Interviewer: The starting design is a 115-residue nanobody, and its target is a DUF2750 domain-containing protein.

The target sequence is: MSKQTPKQQSLCNNKFDGLMNAAPHKRYKSFTVTVADWESVWLDCDPNQPLPDEGVISVWPEEMFAAAVCMDKPFFKMDVRDFCDLLEAHPDATIHVFPNGKNWTDTAAEDLLEDVLEELDRVE

The nanobody sequence is: QLQLVESGGGLVQAGGSMRLSCAASRNTINSAVGWHRQAPGKQRELVAKILKGWTDYADSVKGRFTISRDNTKNTVYLQMNSLKVEDTAVYYCAAYDFNEDKLYWGQGTQVTVSS

Backbone model:
Amino acid sequence: MSKQTPKQQSLCNNKFDGLMNAAPHKRYKSFTVTVADWESVWLDCDPNQPLPDEGVISVWPEEMFAAAVCMDKPFFKMDVRDFCDLLEAHPDATIHVFPNGKNWTDTAAEDLLEDVLEELDRVE
Amino acid sequence: QLQLVESGGGLVQAGGSMRLSCAASRNTINSAVGWHRQAPGKQRELVAKILKGWTDYADSVKGRFTISRDNTKNTVYLQMNSLKVEDTAVYYCAAYDFNEDKLYWGQGTQVTVSS
Repeated sequence: MSKQTPKQQSLCNNKFDGLMNAAPHKRYKSFTVTVADWESVWLDCDPNQPLPDEGVISVWPEEMFAAAVCMDKPFFKMDVRDFCDLLEAHPDATIHVFPNGKNWTDTAAEDLLEDVLEELDRVE
Repeated sequence: QLQLVESGGGLVQAGGSMRLSCAASRNTINSAVGWHRQAPGKQRELVAKILKGWTDYADSVKGRFTISRDNTKNTVYLQMNSLKVEDTAVYYCAAYDFNEDKLYWGQGTQVTVSS
């Protein structure tokens, strides 16, 4: 039985505005920690379709952030382990981590994979 | 079902101000709410959006339009200042319901800016 943490509830209610206005590196850290804790990733590409030609994928740690940014464009949920498999299969893909409408952290899939796996090891 | 009703549109002179209202049939504090507009012959475009205390705007209206919320009235507002003829459009309220994963739309209100 998975344990619900106070961090998740605080992030949804009190931290939403703070994270949306935070610097990209804070949102990056929040992404890696949150997806490891909740085991879900939100993306702007359909995981059942080939990646875009440019290979750019935007990702968010929770539905509200993805919905706020995408609103009238589709976004998709993925299990964190399946997301790790996706990153491993496309190590050169560019990931835009936690866009807020203004900026993001721009990272290679292989570098993000390393950080997500580290956080997954922490919560085990 | 979520129902949205826009009001406040009409005729205004360029340089003038107008406030639109979007009344919701239930609380939208945890919904992403947006104002879109569609001018004749053009595609509908997002103008402003709000979720909790976070807001964002299209570049074409930034600094002139303000989105806000009154949770006691289940109403979201769009304050439009320094209006231009180019702002003439039908304005639509939309709300994304996370429980249903569905985007709801109002019927629209006409804003006409005359020179």

How does it sit?

Designer: Mostly against target helices. With each chain numbered sequentially, not by an antibody scheme, the binder's CDR2 loop lays Leu51, Lys52 and Trp54 over a hydrophobic patch formed by target Phe16, Met20, Met64 and Ala68, while binder Lys49 hydrogen-bonds to the target's backbone. In CDR3, Tyr96 and Phe98 meet target Ala67, and binder Asp101 lies near target Glu63. None of these binders has been made or tested, so structures and binding effects alike are predictions.

Interviewer: Each round is compared with the best design so far, which we'll call the reference. How would you characterise the impact of binder Lys52 to Leu on the bound state?

Designer: It is predicted to be greatly destabilised. Lys52 rests against target Phe16 and Met64, whereas the leucine variant has no dependable placement. Those oily neighbours might seem to suit leucine, but the site may need lysine's flexible reach or charged tip.

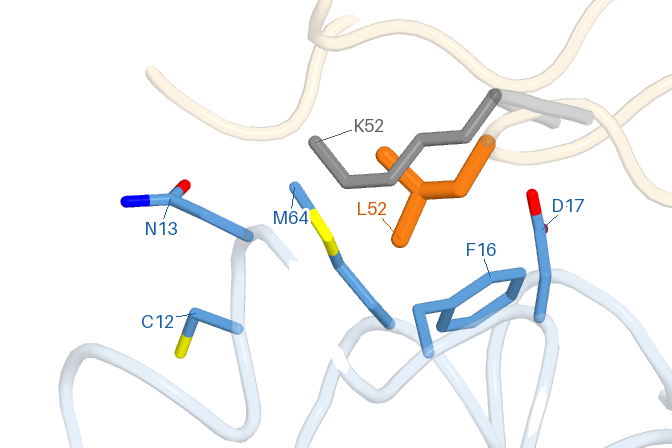
Lys52 to Leu is overlaid on the reference pose, with the old side chain gray, the new one orange, and target residues including Asn13, Phe16 and Met64 blue. In every panel, a dashed line is a polar contact in that particular model; the text follows the consensus of the predictions, so the two can differ.

Interviewer: Which direction does binding move with Gly34 to Tyr, in CDR1?

Designer: Sharply downward, by prediction. Gly34 only grazes target Met71, and with tyrosine no convincing complex emerges. Glycine has no side chain, so there may be no room for a ring here.

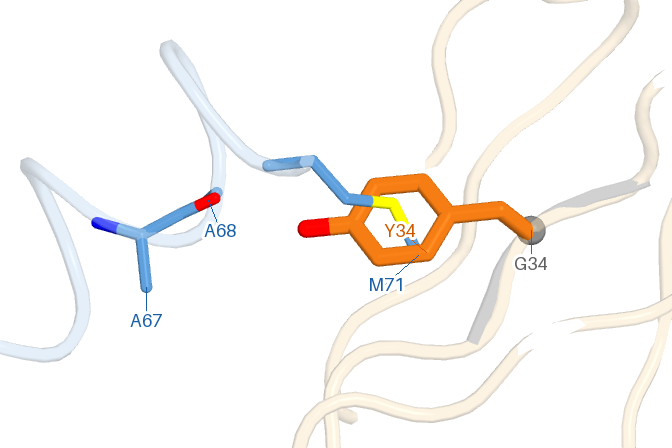
Gly34 to Tyr is overlaid on the reference pose beside target Ala67, Ala68 and Met71.

Interviewer: Relative to the reference, would Gly53 to Ala in CDR2 be expected to raise or lower binding?

Designer: Neither; it would likely leave binding unchanged. The glycine backbone hydrogen-bonds to target Asp17, while alanine merely brushes that residue. The contacts don't explain why losing the bond costs so little. Glycine stays.

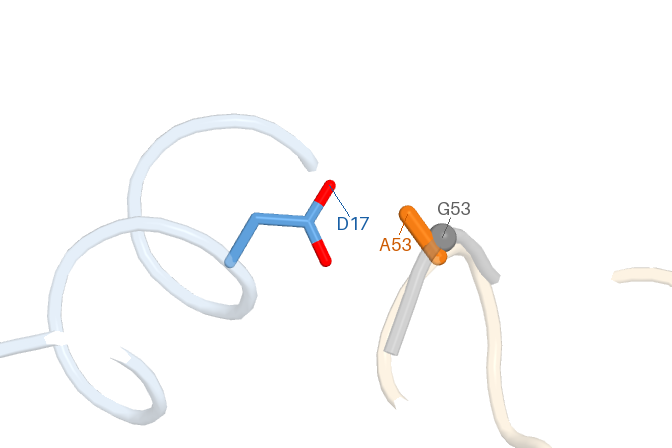
Gly53 to Ala is shown beside target Asp17.

Interviewer: Does Leu51 to Gln, in the same loop, improve complementarity at the interface?

Designer: No, predicted binding worsens greatly. Leu51 nestles among target Phe16, Met64 and Ala68, and the glutamine variant cannot be placed reliably. A polar amide there would probably give up water without finding hydrogen-bond partners in return.

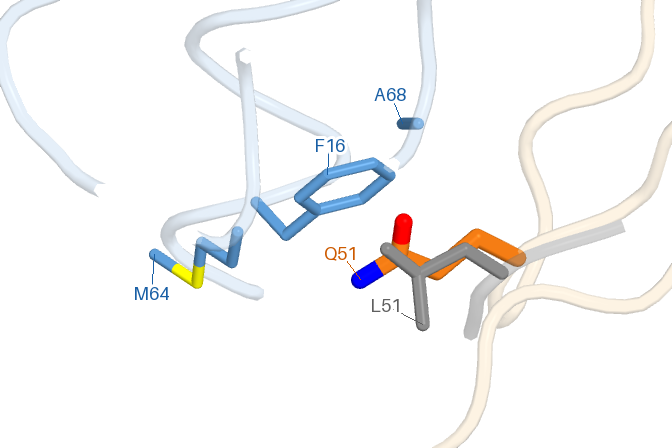
Leu51 to Gln is shown with target Phe16, Met64 and Ala68.

Interviewer: Does Trp54 to Val weaken the interaction between binder and target?

Designer: Yes, it weakens the modelled interaction severely. Trp54 covers target Met20 and Ala68, and its backbone hydrogen-bonds to target Asp17. With valine, the binder's position becomes uncertain. I infer that a small branched side chain cannot replace the broad indole surface.

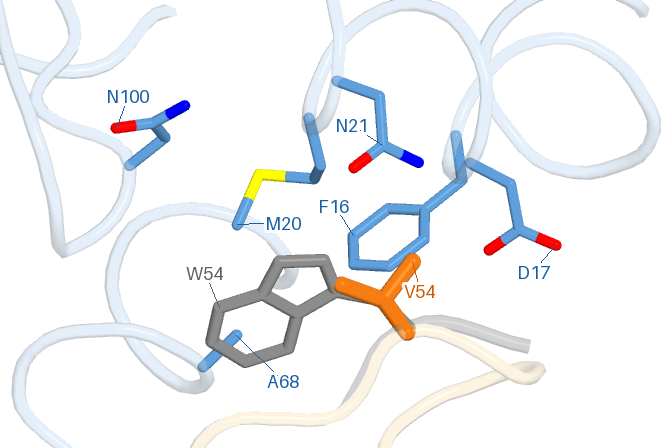
Trp54 to Val is overlaid on the reference pose near target Phe16, Asp17, Met20 and Ala68.

Interviewer: Verdict on Ala32 to Val, in CDR1?

Designer: Strongly beneficial in the predictions. Alanine scarcely reaches target Met71, while valine fits against target Ala67, Ala68 and Met71. Its added methyl groups seem to fill a hydrophobic gap where the target helix gives way to a loop. This variant becomes the reference.

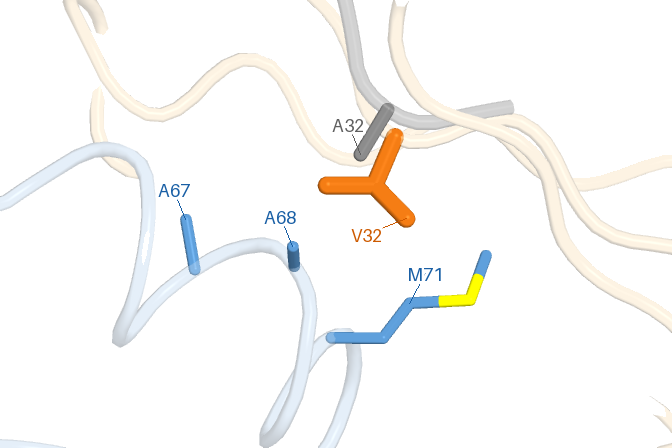
Ala32 to Val is shown with target Ala67, Ala68 and Met71.

Interviewer: With Val32 in place, what does Gly34 to Phe do to the bound state?

Designer: It heavily destabilises the computed complex. Glycine's faint contact with target Met71 gives way to no trustworthy arrangement. Phenylalanine lacks tyrosine's hydroxyl and fares similarly, which points toward bulk as the trouble.

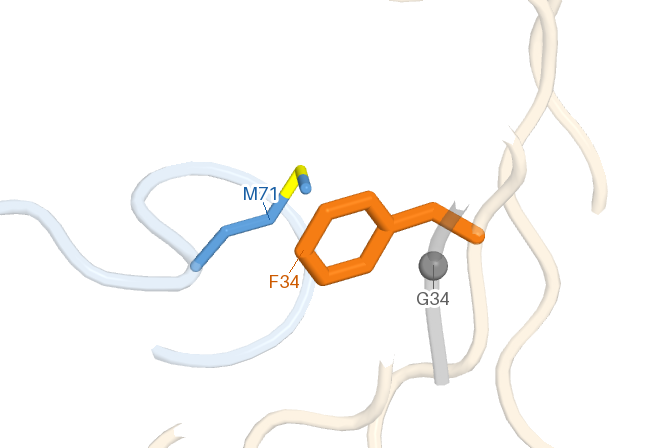
Gly34 to Phe is shown beside target Met71.

Interviewer: Which way does binding move with Tyr96 to Leu, in CDR3?

Designer: Nowhere; the prediction stays about flat. Tyrosine lies against target Ala67, Met71 and Phe75. Leucine loses Phe75 but keeps the others, so an aromatic ring appears dispensable in this design. The reference keeps tyrosine.

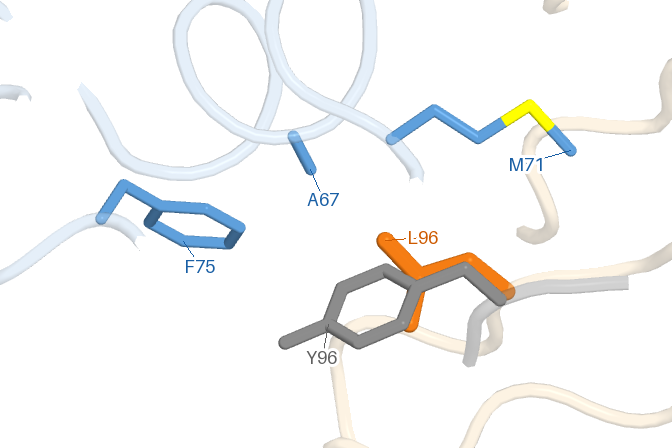
Tyr96 to Leu is shown with target Ala67, Met71 and Phe75.

Interviewer: Would Tyr96 to Phe be expected to raise or lower binding?

Designer: Neither, most likely. Phenylalanine retains target Ala67 and Phe75 while letting go of Met71. All the side chains tried here reach target Ala67, suggesting that hydrophobic cover there is enough. Again the reference stands.

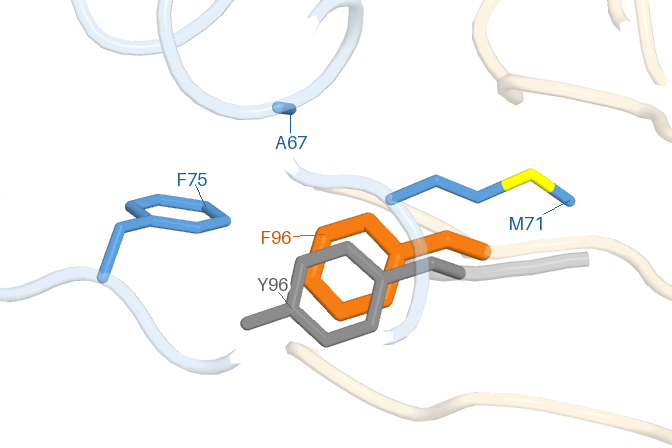
Tyr96 to Phe is shown with target Ala67, Met71 and Phe75.

Interviewer: Does Gly34 to Asp improve complementarity?

Designer: No, modelled binding is far worse. Where glycine skims target Met71, aspartate leaves the binder without a credible docking position. It is much smaller than the rings, so even modest bulk may crowd this spot or disturb the binder's fold, and burying a charge could add to the cost.

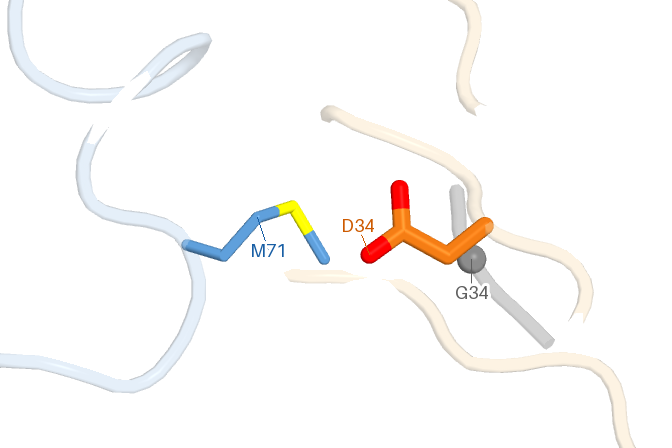
Gly34 to Asp is shown beside target Met71.

Interviewer: Does Phe98 to Leu, in CDR3, weaken the interaction?

Designer: No, the interaction is predicted to tighten. Both side chains press against target Glu63, Met64 and Ala67, so the contacts alone don't explain the gain. Perhaps the smaller leucine settles more easily on the helix. Leu98 joins Val32 in the reference.

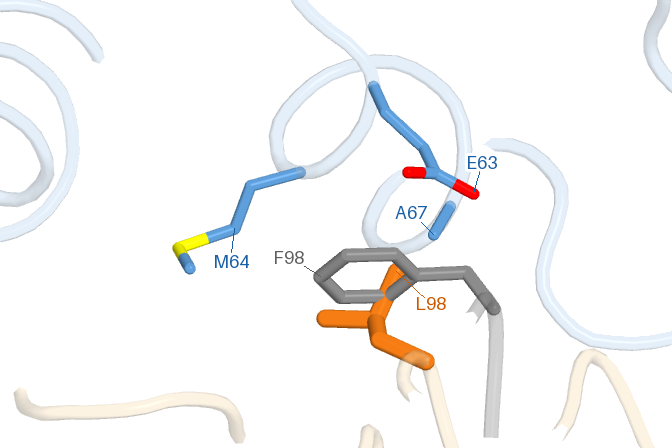
Phe98 to Leu is shown with target Glu63, Met64 and Ala67.

Interviewer: Verdict on Asp101 to Ser, also in CDR3?

Designer: Beneficial, as computed. Aspartate holds a negative charge near the equally negative target Glu63, while serine hydrogen-bonds to it, plausibly turning repulsion into attraction. Binder Tyr96 also gains a hydrogen bond to Glu63. Meanwhile, binder Leu51 and Lys52 lose their packing with target Met64, and binder Leu98 loses target Ala67. The substitution is carried forward.

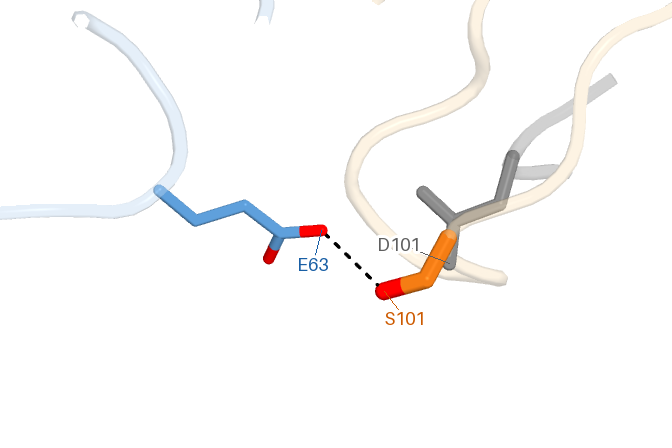
Asp101 to Ser is shown beside target Glu63.

Interviewer: How would you characterise the impact of Val32 to Met on the bound state?

Designer: The predicted bound state is strongly destabilised. Methionine keeps target Ala68 and Met71 but loses Ala67, and the backbone bond from binder Gly53 to target Asp17 disappears. The longer chain may fit poorly enough to shift the neighbouring loop.

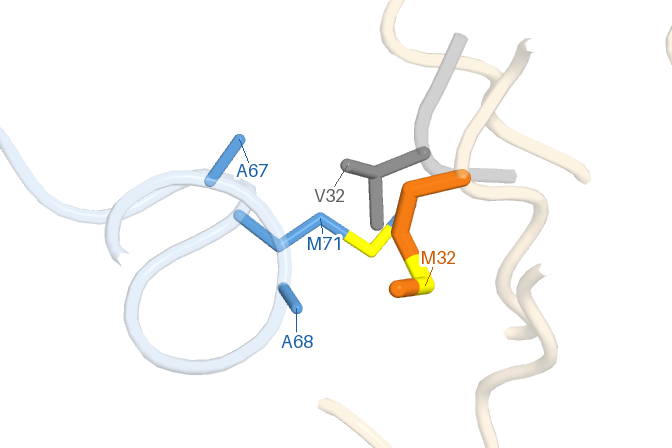
Val32 to Met is shown with target Ala67, Ala68 and Met71.

Interviewer: Which direction does binding move with Ser31 to Ala, in CDR1?

Designer: It is expected to stay level. Neither residue makes lasting contact with the target, so the hydroxyl probably contributes little to the interface. Serine remains.

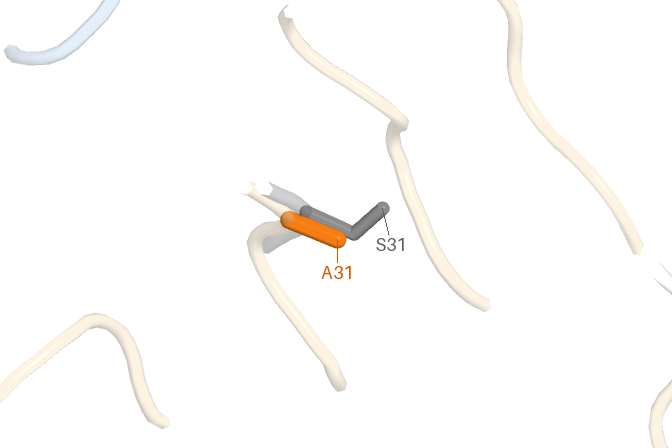
Ser31 to Ala is shown with no target residue close enough to draw.

Interviewer: Relative to the reference, would Leu103 to Asn in CDR3 be expected to raise or lower binding?

Designer: Lower it, most likely. Leucine leans on target Asp72, whereas asparagine makes only glancing contact with target Met71. Binder Tyr96 gains packing against target Glu63, apparently too little to compensate. Even a charged target residue can offer useful surface to a nonpolar side chain.

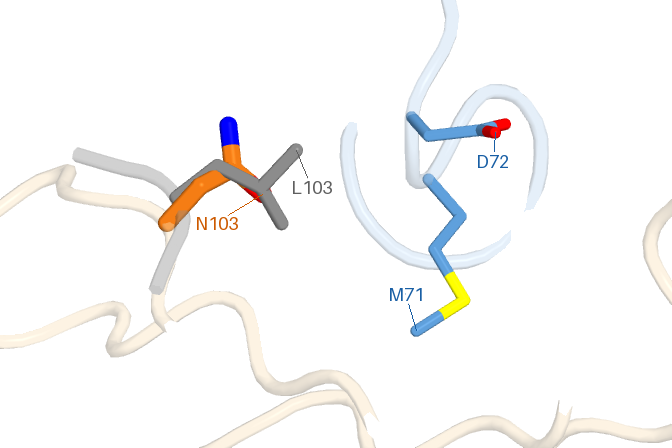
Leu103 to Asn is shown with target Met71 and Asp72.

Interviewer: Does Trp54 to Leu improve complementarity at the interface?

Designer: No, computed binding falls steeply. In the current reference, Trp54 spans target Phe16, Met20 and Ala68 and hydrogen-bonds to the backbone of target Asn100. Leucine keeps only Phe16 and Met20. Binder Leu51 picks up target Ala68, but binder Gly53 loses its bond to target Asp17. Together with the valine result, this suggests that hydrophobicity alone is insufficient.

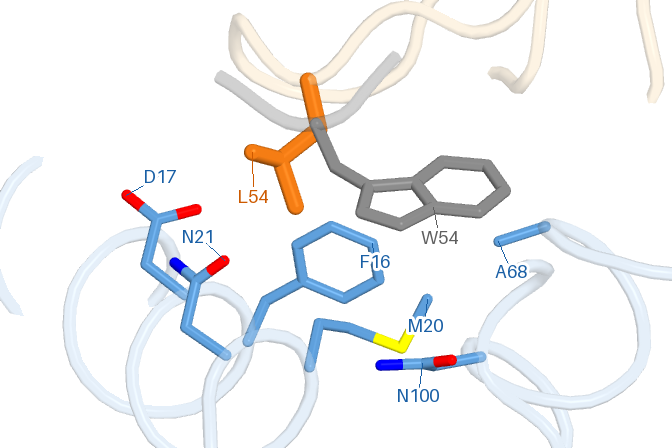
Trp54 to Leu is shown with target residues including Phe16, Met20, Ala68 and Asn100.

Interviewer: Does Lys49 to Ile, in CDR2, weaken the interaction?

Designer: Yes, it is predicted to. Lysine hydrogen-bonds to the backbone of target Ala68 and Val69 and lies along target Met71. Isoleucine touches Ala68 and Met71, and binder Leu51 regains target Met64, but those bonds are gone. Lysine's amino group probably satisfies carbonyls exposed at the helix end, which a hydrocarbon cannot do.

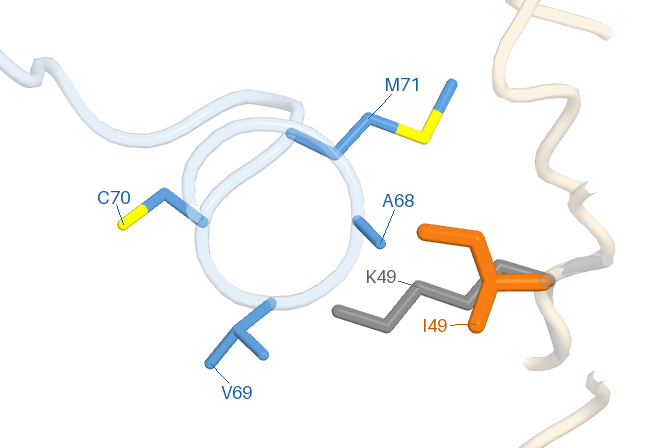
Lys49 to Ile is shown with target Ala68, Val69, Cys70 and Met71.

Interviewer: Verdict on Asp56 to Glu, in the same loop?

Designer: Neutral, by prediction. Either acid just brushes target Gly101, so the extra length seems to reach nothing useful. The reference is unchanged.

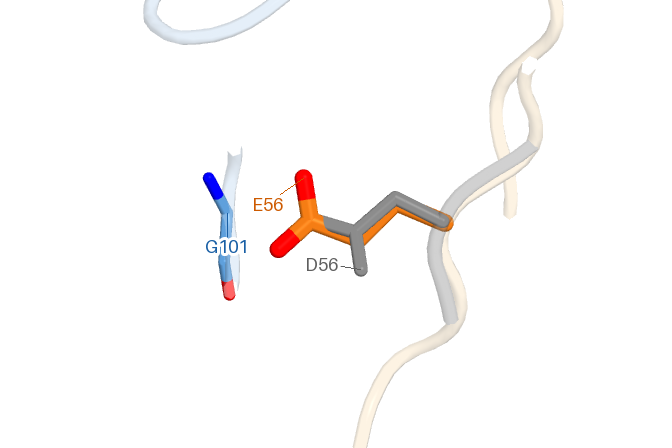
Asp56 to Glu is shown beside target Gly101.

Interviewer: What is the impact of Val32 to Leu on the bound state?

Designer: The modelled bound state is destabilised. Like methionine, leucine holds target Ala68 and Met71 but loses Ala67, although binder Tyr96 gains packing with target Glu63. Valine branches right next to the backbone, which may put bulk where the longer side chains cannot.

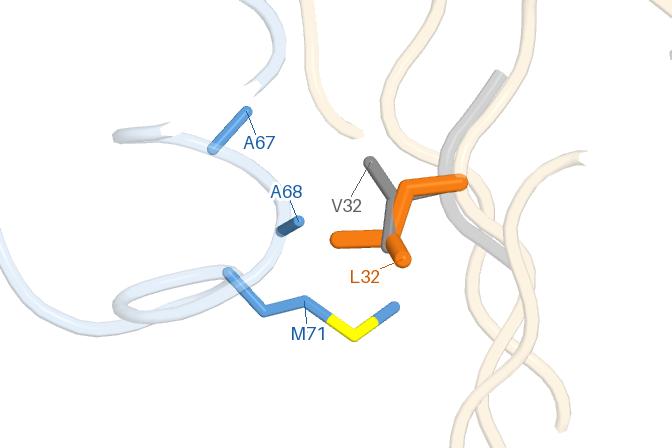
Val32 to Leu is shown with target Ala67, Ala68 and Met71.

Interviewer: Which design comes out best overall?

Designer: The one combining Ala32 to Val, Phe98 to Leu and Asp101 to Ser. It is predicted to bind far better than the start, and its interface is modelled with confidence.

Its sequence is: QLQLVESGGGLVQAGGSMRLSCAASRNTINSVVGWHRQAPGKQRELVAKILKGWTDYADSVKGRFTISRDNTKNTVYLQMNSLKVEDTAVYYCAAYDLNESKLYWGQGTQVTVSS

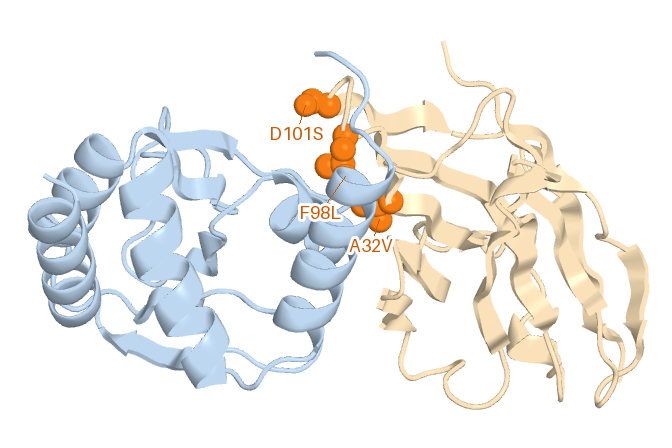
The whole final complex is shown with the target pale blue, the binder pale orange, and the side chains that differ from the start as orange spheres.

Interviewer: So what does this target want from a binder?

Designer: The predictions favor closely fitted hydrophobic side chains against its helices. Binder position 32 does best with valine against target Ala67, Ala68 and Met71, with alanine apparently too small and leucine and methionine too long. The patch around target Phe16 and Met20 favors the binder's broad Trp54, nonpolar Leu51 and long Lys52, which in the final design also hydrogen-bonds to target Asn13. Leucine is preferred to phenylalanine at binder position 98, and to asparagine at 103.

Around that packing, they favor well-matched polar partners: binder Lys49 for the backbone of target Ala68 and Val69, and a neutral hydrogen-bonding residue at binder position 101 for target Glu63. The binder's framework His36 also bonds to target Asp72, though no round tests its importance.

Binder positions 31, 53, 56 and 96 tolerate the substitutions tried without gaining from them, although Tyr96 is varied only before it bonds to target Glu63. On the binder, the predictions argue against adding bulk or charge at Gly34, shrinking Trp54, making Leu51 polar, trading Lys49 or Lys52 for a branched hydrocarbon, and placing a negative charge beside the target's Glu63.